# Changing a nanobody against UPF0102 protein DIT45_03595

The target is UPF0102 protein DIT45_03595 from Candidatus Acetothermia bacterium.

Target sequence: MNKGHRAGQWGEEIACEYLRNQGYEIVERNWHSRFGEVDIIAREGDTLVFVEVKVRTGSGFGGPEAALTARKRARITATARAYLSRVDADLPVRFDFVALIGEKVKLYRDAFQVEEPCSRGC

Starting nanobody, numbered sequentially along the chain: EVQLVESGGGLVQPGGSLRLSCAASGGTGSYYMDGWFRQAPGKEREFVAAIITAVGLRAYADSVKGRFTISADNSKNTAYLQMNSLKPEDTAVYYCAKMDSSLNVDWGQGTLVTVSS

Co-folded model of the target and the binder:
Amino acid sequence: MNKGHRAGQWGEEIACEYLRNQGYEIVERNWHSRFGEVDIIAREGDTLVFVEVKVRTGSGFGGPEAALTARKRARITATARAYLSRVDADLPVRFDFVALIGEKVKLYRDAFQVEEPCSRGC
Amino acid sequence: EVQLVESGGGLVQPGGSLRLSCAASGGTGSYYMDGWFRQAPGKEREFVAAIITAVGLRAYADSVKGRFTISADNSKNTAYLQMNSLKPEDTAVYYCAKMDSSLNVDWGQGTLVTVSS
Repeated sequence: MNKGHRAGQWGEEIACEYLRNQGYEIVERNWHSRFGEVDIIAREGDTLVFVEVKVRTGSGFGGPEAALTARKRARITATARAYLSRVDADLPVRFDFVALIGEKVKLYRDAFQVEEPCSRGC
Repeated sequence: EVQLVESGGGLVQPGGSLRLSCAASGGTGSYYMDGWFRQAPGKEREFVAAIITAVGLRAYADSVKGRFTISADNSKNTAYLQMNSLKPEDTAVYYCAKMDSSLNVDWGQGTLVTVSS
């Protein structure tokens, strides 16, 4: 019954307001697919941006690479592809990350790119 | 142990105003963020407002933008929600929440706001 309010929920609300102040247009919130979920889908100019939000202590934040594991990047990417297919969009795509670190808000534009599979003796 | 106590709820006519307060006591930590949530009968708890006081960044649910104002007085460990132009759909139990430096969230017990003609 009670899904409980997690620290991340109101962090996402703050992140949305921060992104709007940076010139982003918020398109979707908490968009789900069978492959996963994306916290915020936004537009910056002609670019469709998929944004992940995390609330961390300063000592507990190791940067976007620590927060965006390979599994999480794959899940976000698969969800982004599902979204693009549903809306039939042919737009540039970018993946951003917002960290709420104590009282600071940090935006990492282009926090990761879609990697090609390393399937042959890499 | 920190205890959060909401106050200021009550019965008010549509178009009226109320000011909710959320006071923290019994704790030793500093809070970064203050938030207000509400739960109407038969519905899930929903976000109303949040503030990061140090940088003055405020967020509101779309349903309350322009009518509600969140503020905080850190010297009193107290957060406020000014609710203007109240509507019957604002009727709910209102809960405050505060997040400390260790990312722990403390919740109040709730205060009832009823908006009825």

All structures and binding outcomes here are computed predictions, not measurements.

## 1. Arg58→Lys

Q: Does Arg58→Lys leave predicted binding better or worse than in the starting design?

A: Neither; predicted binding looks about equal. In the binder's CDR2, arginine only grazes target Glu17, while lysine grazes target Ile14 and Glu17. Keeping the positive charge at such a peripheral position probably alters little. The starting design stays.

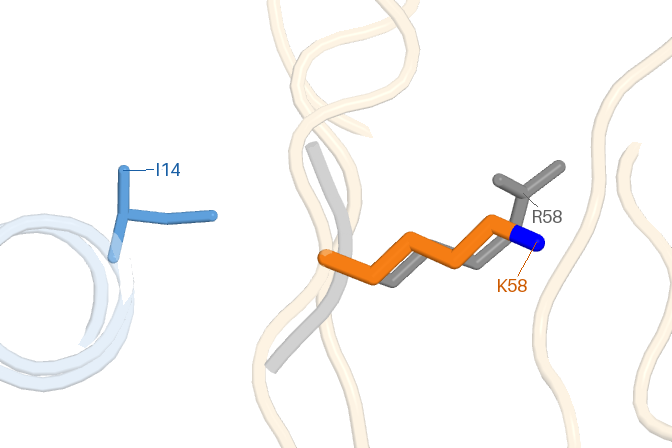
Arg58→Lys near target Ile14, with the old side chain gray, the new one orange and the target blue. These views use one predicted model apiece and draw its polar contacts as dashes; only those that persist from model to model count as bonds in the text.

## 2. Tyr32→Phe

Q: Choose a label for the predicted effect of Tyr32→Phe: beneficial, detrimental or neutral.

A: Beneficial. The CDR1 tyrosine rests against Gly102 in a target loop, and phenylalanine contacts both that residue and neighbouring Glu103. Losing the hydroxyl may let the ring settle against the loop without burying a polar group. Phe32 is carried forward.

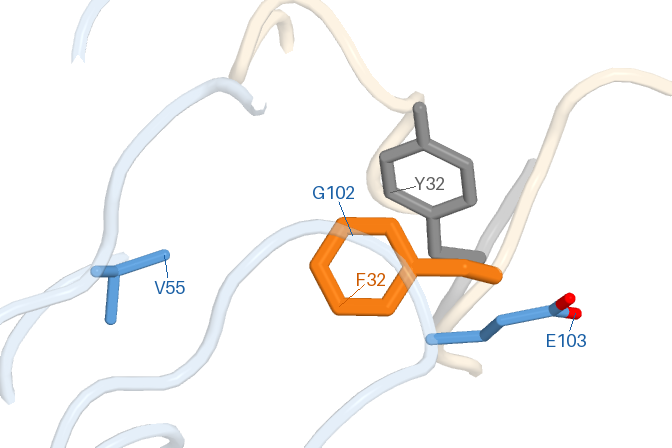
Tyr32→Phe with target Val55, Gly102 and Glu103.

## 3. Ile52→Lys

Q: Is the Ile52→Lys candidate expected to bind more tightly or more loosely than the best design so far?

A: More tightly, by prediction. This CDR2 lysine keeps isoleucine's contacts with target Ile14 and Glu103, reaches target Val105, and hydrogen-bonds to the backbone of target Gly102. Its long hydrocarbon stem plausibly preserves the packing while its amino tip anchors the loop.

Elsewhere, binder Met33 trades target Trp10 for Leu100, and binder Arg45 comes near the similarly charged target Arg6. Lys52 is kept.

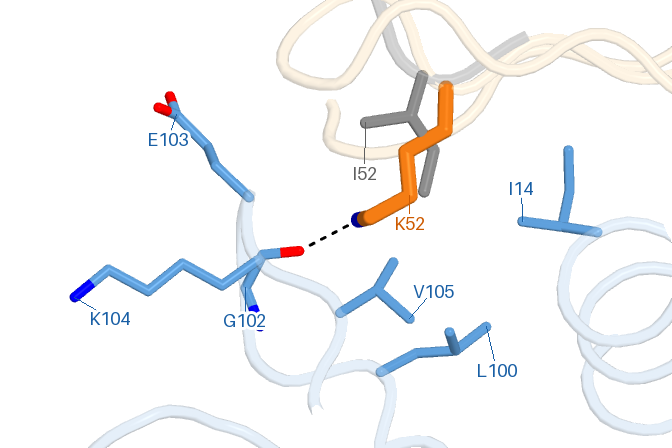
Ile52→Lys with target Ile14, Gly102, Glu103 and Val105.

## 4. Leu57→Met

Q: Does Leu57→Met help or hurt predicted binding?

A: It hurts. Both side chains lie against Ile14, Glu17 and Tyr18 on a target helix, so the contacts alone do not explain the loss. Branched leucine may fit this CDR2 position more snugly than flexible methionine. Leu57 stays.

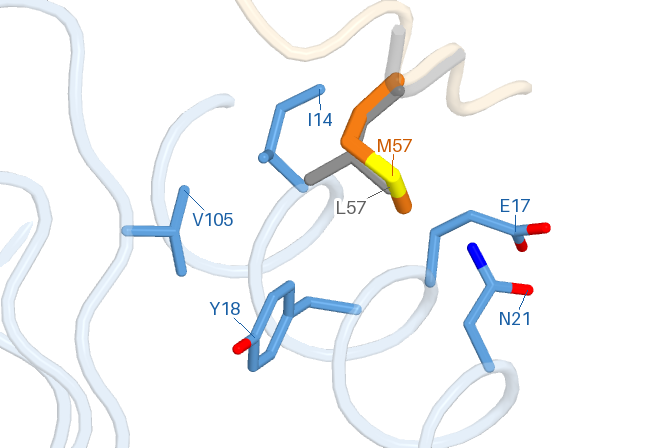
Leu57→Met with target Ile14, Glu17 and Tyr18.

## 5. Leu57→Ile

Q: Is the Leu57→Ile candidate modelled as a stronger or a weaker binder than the best design so far?

A: Neither; its modelled binding is about equivalent. Isoleucine meets the same target residues, Ile14, Glu17 and Tyr18. It shares leucine's size and branched, nonpolar character, which may be what this helical surface needs. Leu57 is retained.

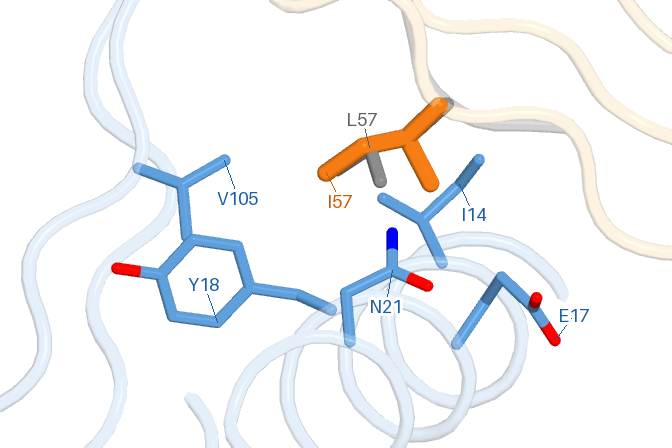
Leu57→Ile with target Ile14, Glu17 and Tyr18.

## 6. Gly35→Asp

Q: Does Gly35→Asp make predicted binding better or worse?

A: Far worse. The CDR1 glycine sits just within reach of target Trp10, and with aspartate the binder cannot be placed reliably. A likely reason is that a carboxylate would crowd the tryptophan ring and be cut off from water. Gly35 stays.

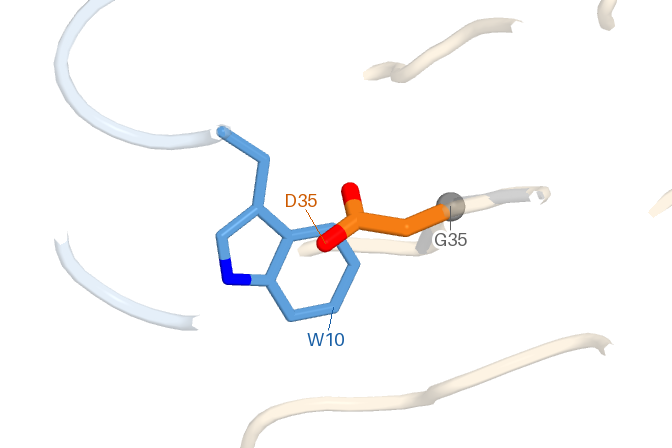
Gly35→Asp laid onto the earlier design's pose, beside target Trp10.

## 7. Asp34→Tyr

Q: Is the computed effect of Asp34→Tyr beneficial, detrimental or neutral?

A: Detrimental. Either residue at this CDR1 position only brushes target Trp10, so the aromatic ring adds no real packing. Binder Arg45 moves away from target Arg6, which should if anything ease repulsion. The contacts leave the loss unexplained, and Asp34 remains.

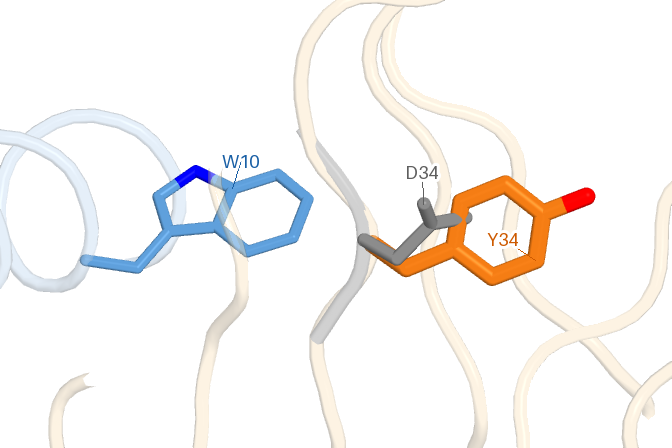
Asp34→Tyr beside target Trp10.

## 8. Leu103→Ile

Q: Would you expect Leu103→Ile to tighten or loosen binding?

A: Neither; the candidate is predicted to bind about as well. Both CDR3 side chains sit against target Val55, Arg56 and Thr57, suggesting that this patch accepts either nonpolar shape. Binder Met33 regains target Trp10 and binder Arg45 leaves target Arg6, without a net benefit. Leu103 stays.

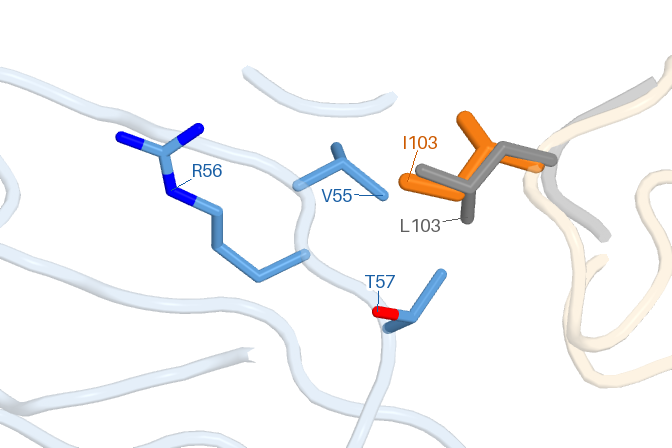
Leu103→Ile with target Val55, Arg56 and Thr57.

## 9. Leu57→Pro

Q: Is Leu57→Pro predicted to help or hurt?

A: It hurts badly. Leucine covers target Ile14, Glu17 and Tyr18, whereas the proline candidate has no dependable binding arrangement. Proline is shorter and restricts the backbone, so it may both remove packing and distort CDR2. The change is dropped.

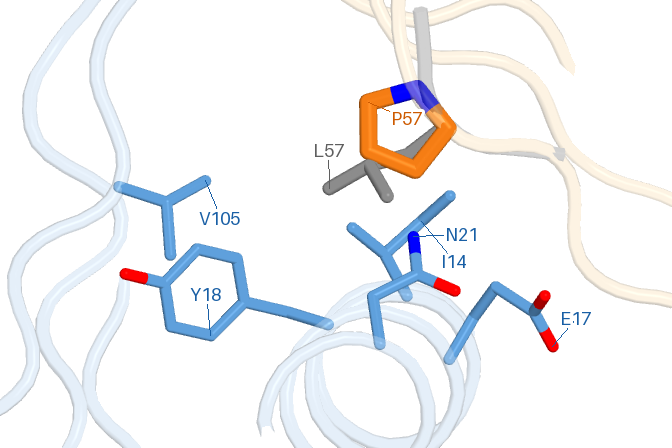
Leu57→Pro laid onto the earlier design's pose, with target Ile14, Glu17 and Tyr18.

## 10. Gly35→Ala

Q: Which describes the Gly35→Ala candidate in the predictions: a stronger binder or a weaker one?

A: Neither; predicted binding is roughly unchanged. The added methyl turns a glancing contact with target Trp10 into real packing, but binder Ala50 loses its own contact with that residue. The gain and loss may cancel. A small nonpolar group seems tolerable where aspartate is not, but Gly35 is retained.

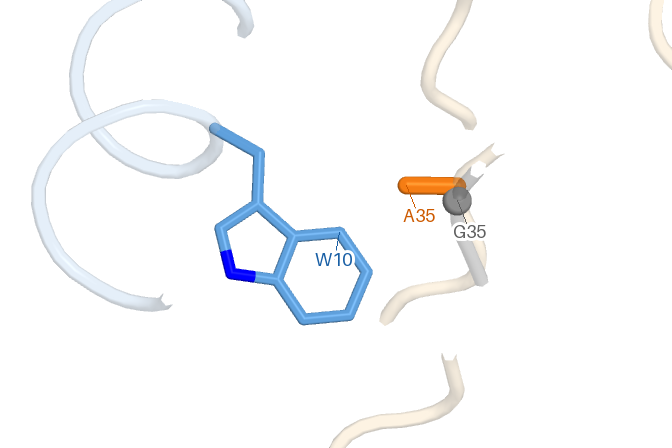
Gly35→Ala beside target Trp10.

## 11. Phe32→Leu

Q: Does Phe32→Leu leave modelled binding better or worse than in the best design so far?

A: Better. Leucine keeps phenylalanine's contacts with target Gly102 and Glu103. Next door, binder Met33 gains target Gly11, while binder Arg45 parts from target Arg6.

The progression from tyrosine through phenylalanine to leucine suggests that a smaller nonpolar side chain suits this loop, perhaps by letting CDR1 sit closer. Leu32 is carried forward with Lys52.

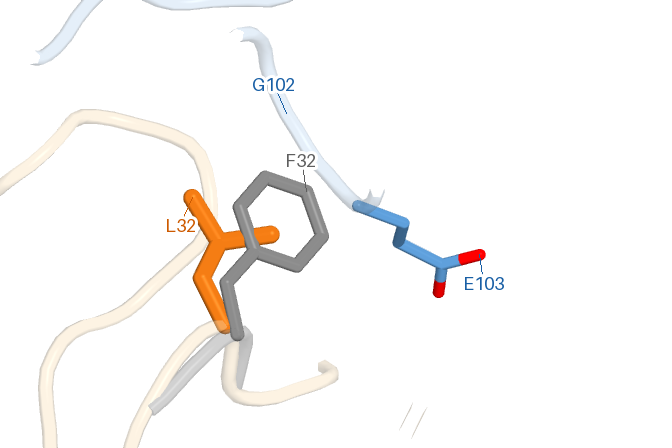
Phe32→Leu with target Gly102 and Glu103.

## 12. Leu57→Phe

Q: Label the predicted effect of Leu57→Phe: beneficial, detrimental or neutral.

A: Strongly detrimental. Leucine fits against target Ile14, Glu17 and Tyr18, but phenylalanine yields no trustworthy complex. Its rigid ring is probably too bulky for the space beside the helix, which would make shape as important as nonpolar character. Leu57 stays.

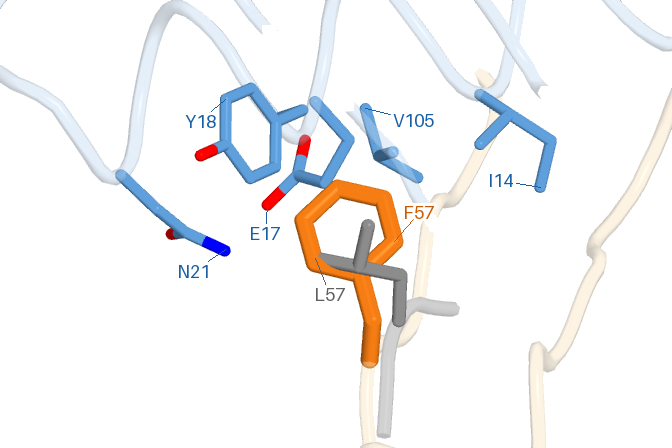
Leu57→Phe laid onto the earlier design's pose, with target Ile14, Glu17 and Tyr18.

## 13. Leu57→Met alongside Leu32

Q: With Leu32 now in the binder, does Leu57→Met give tighter or looser predicted binding?

A: Looser, as predicted before. Methionine again keeps leucine's contacts with target Ile14, Glu17 and Tyr18, and this time binder Arg45 approaches target Arg6. Repulsion could contribute, but the earlier loss involves no such new pairing, so poorer fit is the likelier shared cause. Leu57 remains.

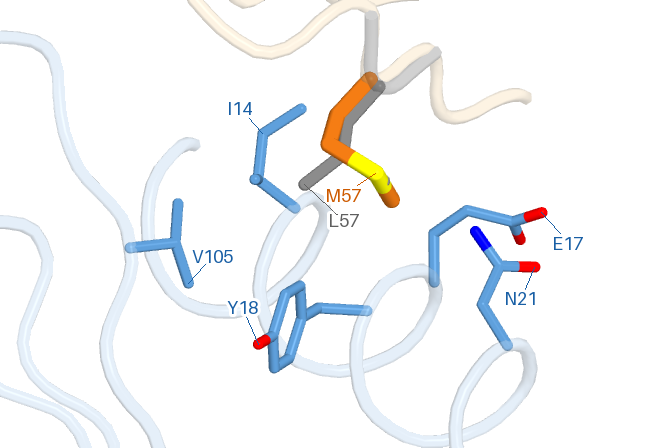
Leu57→Met with target Ile14, Glu17 and Tyr18.

## 14. Leu103→Asn

Q: Does Leu103→Asn help or hurt computed binding?

A: It hurts. Leucine spans target Val55, Arg56 and Thr57, while asparagine holds only the first of these. Binder Met33 also loses target Gly11. Since isoleucine is tolerated here, the patch appears to need nonpolar bulk that an amide cannot supply. Leu103 is kept.

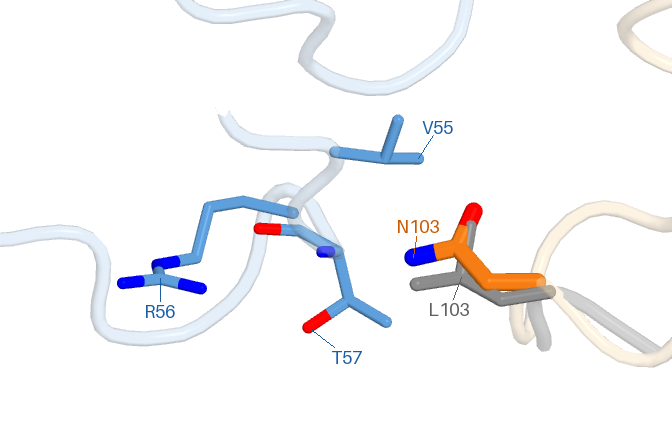
Leu103→Asn with target Val55, Arg56 and Thr57.

## 15. Ser102→Asn

Q: Is the Ser102→Asn candidate a stronger or a weaker predicted binder?

A: Neither; it is expected to bind about equally. Both polar side chains only skim target Thr57, so this CDR3 position probably contributes little with either. Ser102 stays.

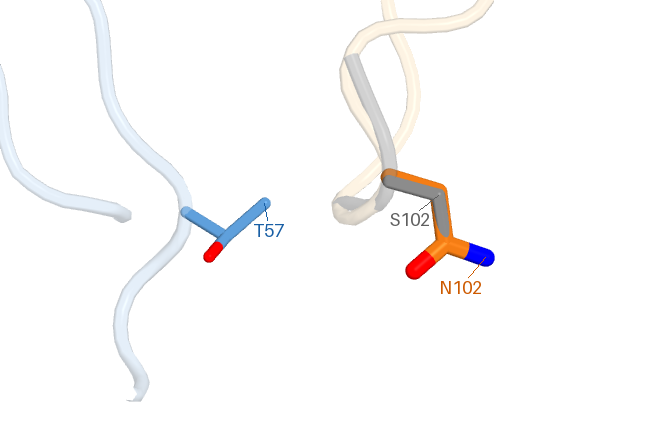
Ser102→Asn beside target Thr57.

## 16. Ala54→Arg

Q: Is predicted binding better or worse after Ala54→Arg?

A: Worse. The CDR2 alanine rests on target Glu103, and arginine keeps that contact while adding a salt bridge to it. The contacts therefore do not account for the loss. Immobilizing a long side chain and stripping water from both charges may cost more than the pairing returns. Ala54 remains.

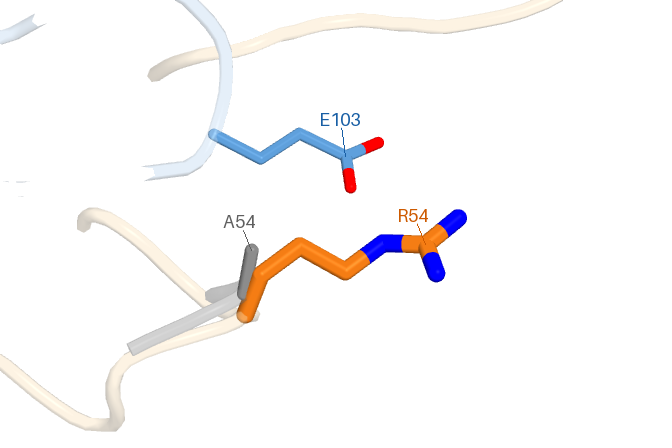
Ala54→Arg beside target Glu103.

## 17. Val55→Asn

Q: Is the binder change Val55→Asn modelled as beneficial, detrimental or neutral?

A: Highly detrimental. This CDR2 valine lightly touches target Glu103, Lys104 and Val105, and asparagine retains only the last of these. Farther away, binder Met33 loses target Gly11 and Leu100, and binder Ala50 loses target Trp10. Valine may therefore support the loop shape that positions other residues. It is retained.

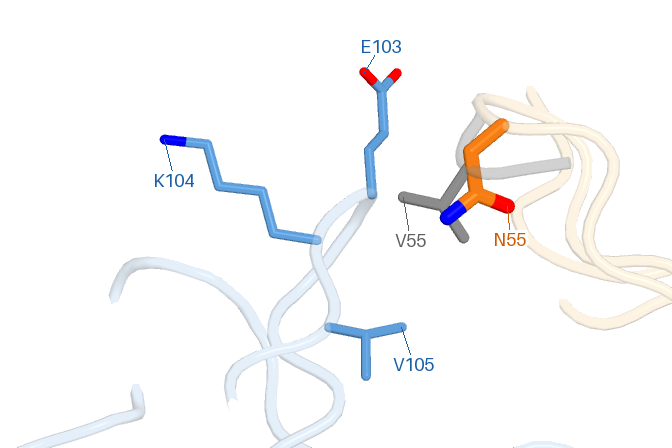
Val55→Asn with target Glu103, Lys104 and Val105.

## 18. Lys52→Leu

Q: Is the Lys52→Leu candidate expected to bind more tightly or more loosely than the best design so far?

A: Far more loosely, by prediction. Leucine keeps only target Ile14, giving up target Glu103, Val105 and the hydrogen bond to the Gly102 backbone. Binder Met33 loses target Gly11 and Leu100, and binder Phe47 loses target Trp10. Like the original isoleucine, leucine lacks lysine's reach and polar tip, which probably explains why both fare worse. Lys52 stays.

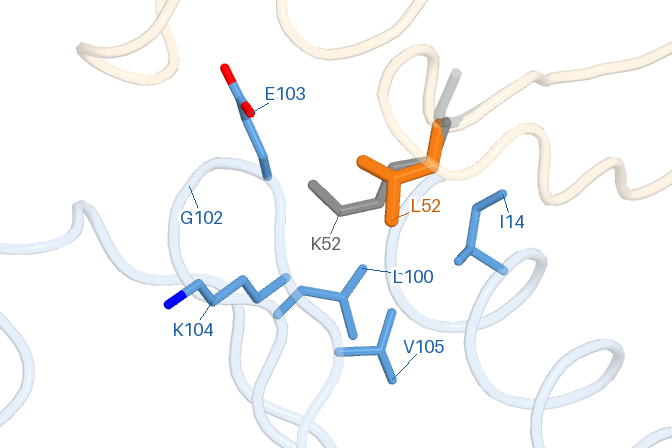
Lys52→Leu with target Ile14, Gly102, Glu103 and Val105.

## 19. Met33→Arg

Q: Does Met33→Arg help or hurt predicted binding?

A: It hurts severely. The CDR1 methionine nestles among target Trp10, Gly11, Ile14 and Leu100, while the arginine candidate finds no convincing placement. This largely nonpolar pocket probably cannot accommodate a larger, charged side chain. Met33 is kept.

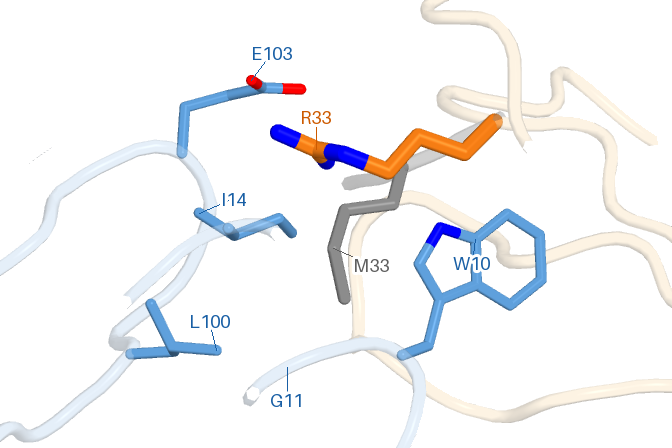
Met33→Arg laid onto the earlier design's pose, with target Trp10, Gly11, Ile14 and Leu100.

## The final design

The best design overall is candidate 11, which carries Tyr32→Leu and Ile52→Lys relative to the start. It is predicted to bind far better than the starting nanobody, with moderate confidence in the modelled interface.

Final sequence: EVQLVESGGGLVQPGGSLRLSCAASGGTGSYLMDGWFRQAPGKEREFVAAIKTAVGLRAYADSVKGRFTISADNSKNTAYLQMNSLKPEDTAVYYCAKMDSSLNVDWGQGTLVTVSS

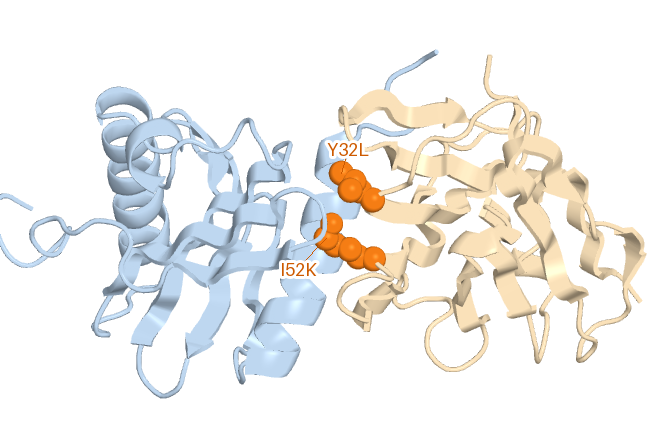
The final complex, with the target pale blue, the binder pale orange and the side chains that differ from the start as orange spheres.

## What this target wants from a binder

The predictions favor nonpolar packing around the target's helical Trp10 and Ile14. Binder Met33 and Ala50 touch both, while binder Phe37, Phe47, Ala97, Met99 and Val105 also surround the tryptophan. Of these, only Met33 is tested by a change.

Along the helix, binder position 57 does best with a medium, branched side chain, leucine or isoleucine. The same pair suits binder position 103, against target Val55 to Thr57. At the target's Gly102–Glu103 loop, the predictions favor leucine over aromatic rings at binder position 32, and lysine at 52 for its combined packing and backbone hydrogen bond.

In the binder, they argue against arginine at 33 or 54, tyrosine at 34, aspartate at 35, leucine at 52, asparagine at 55 or 103, and methionine, proline or phenylalanine at 57. They also favor keeping position 35 small and position 55 as valine, even though the original residues there make little direct contact.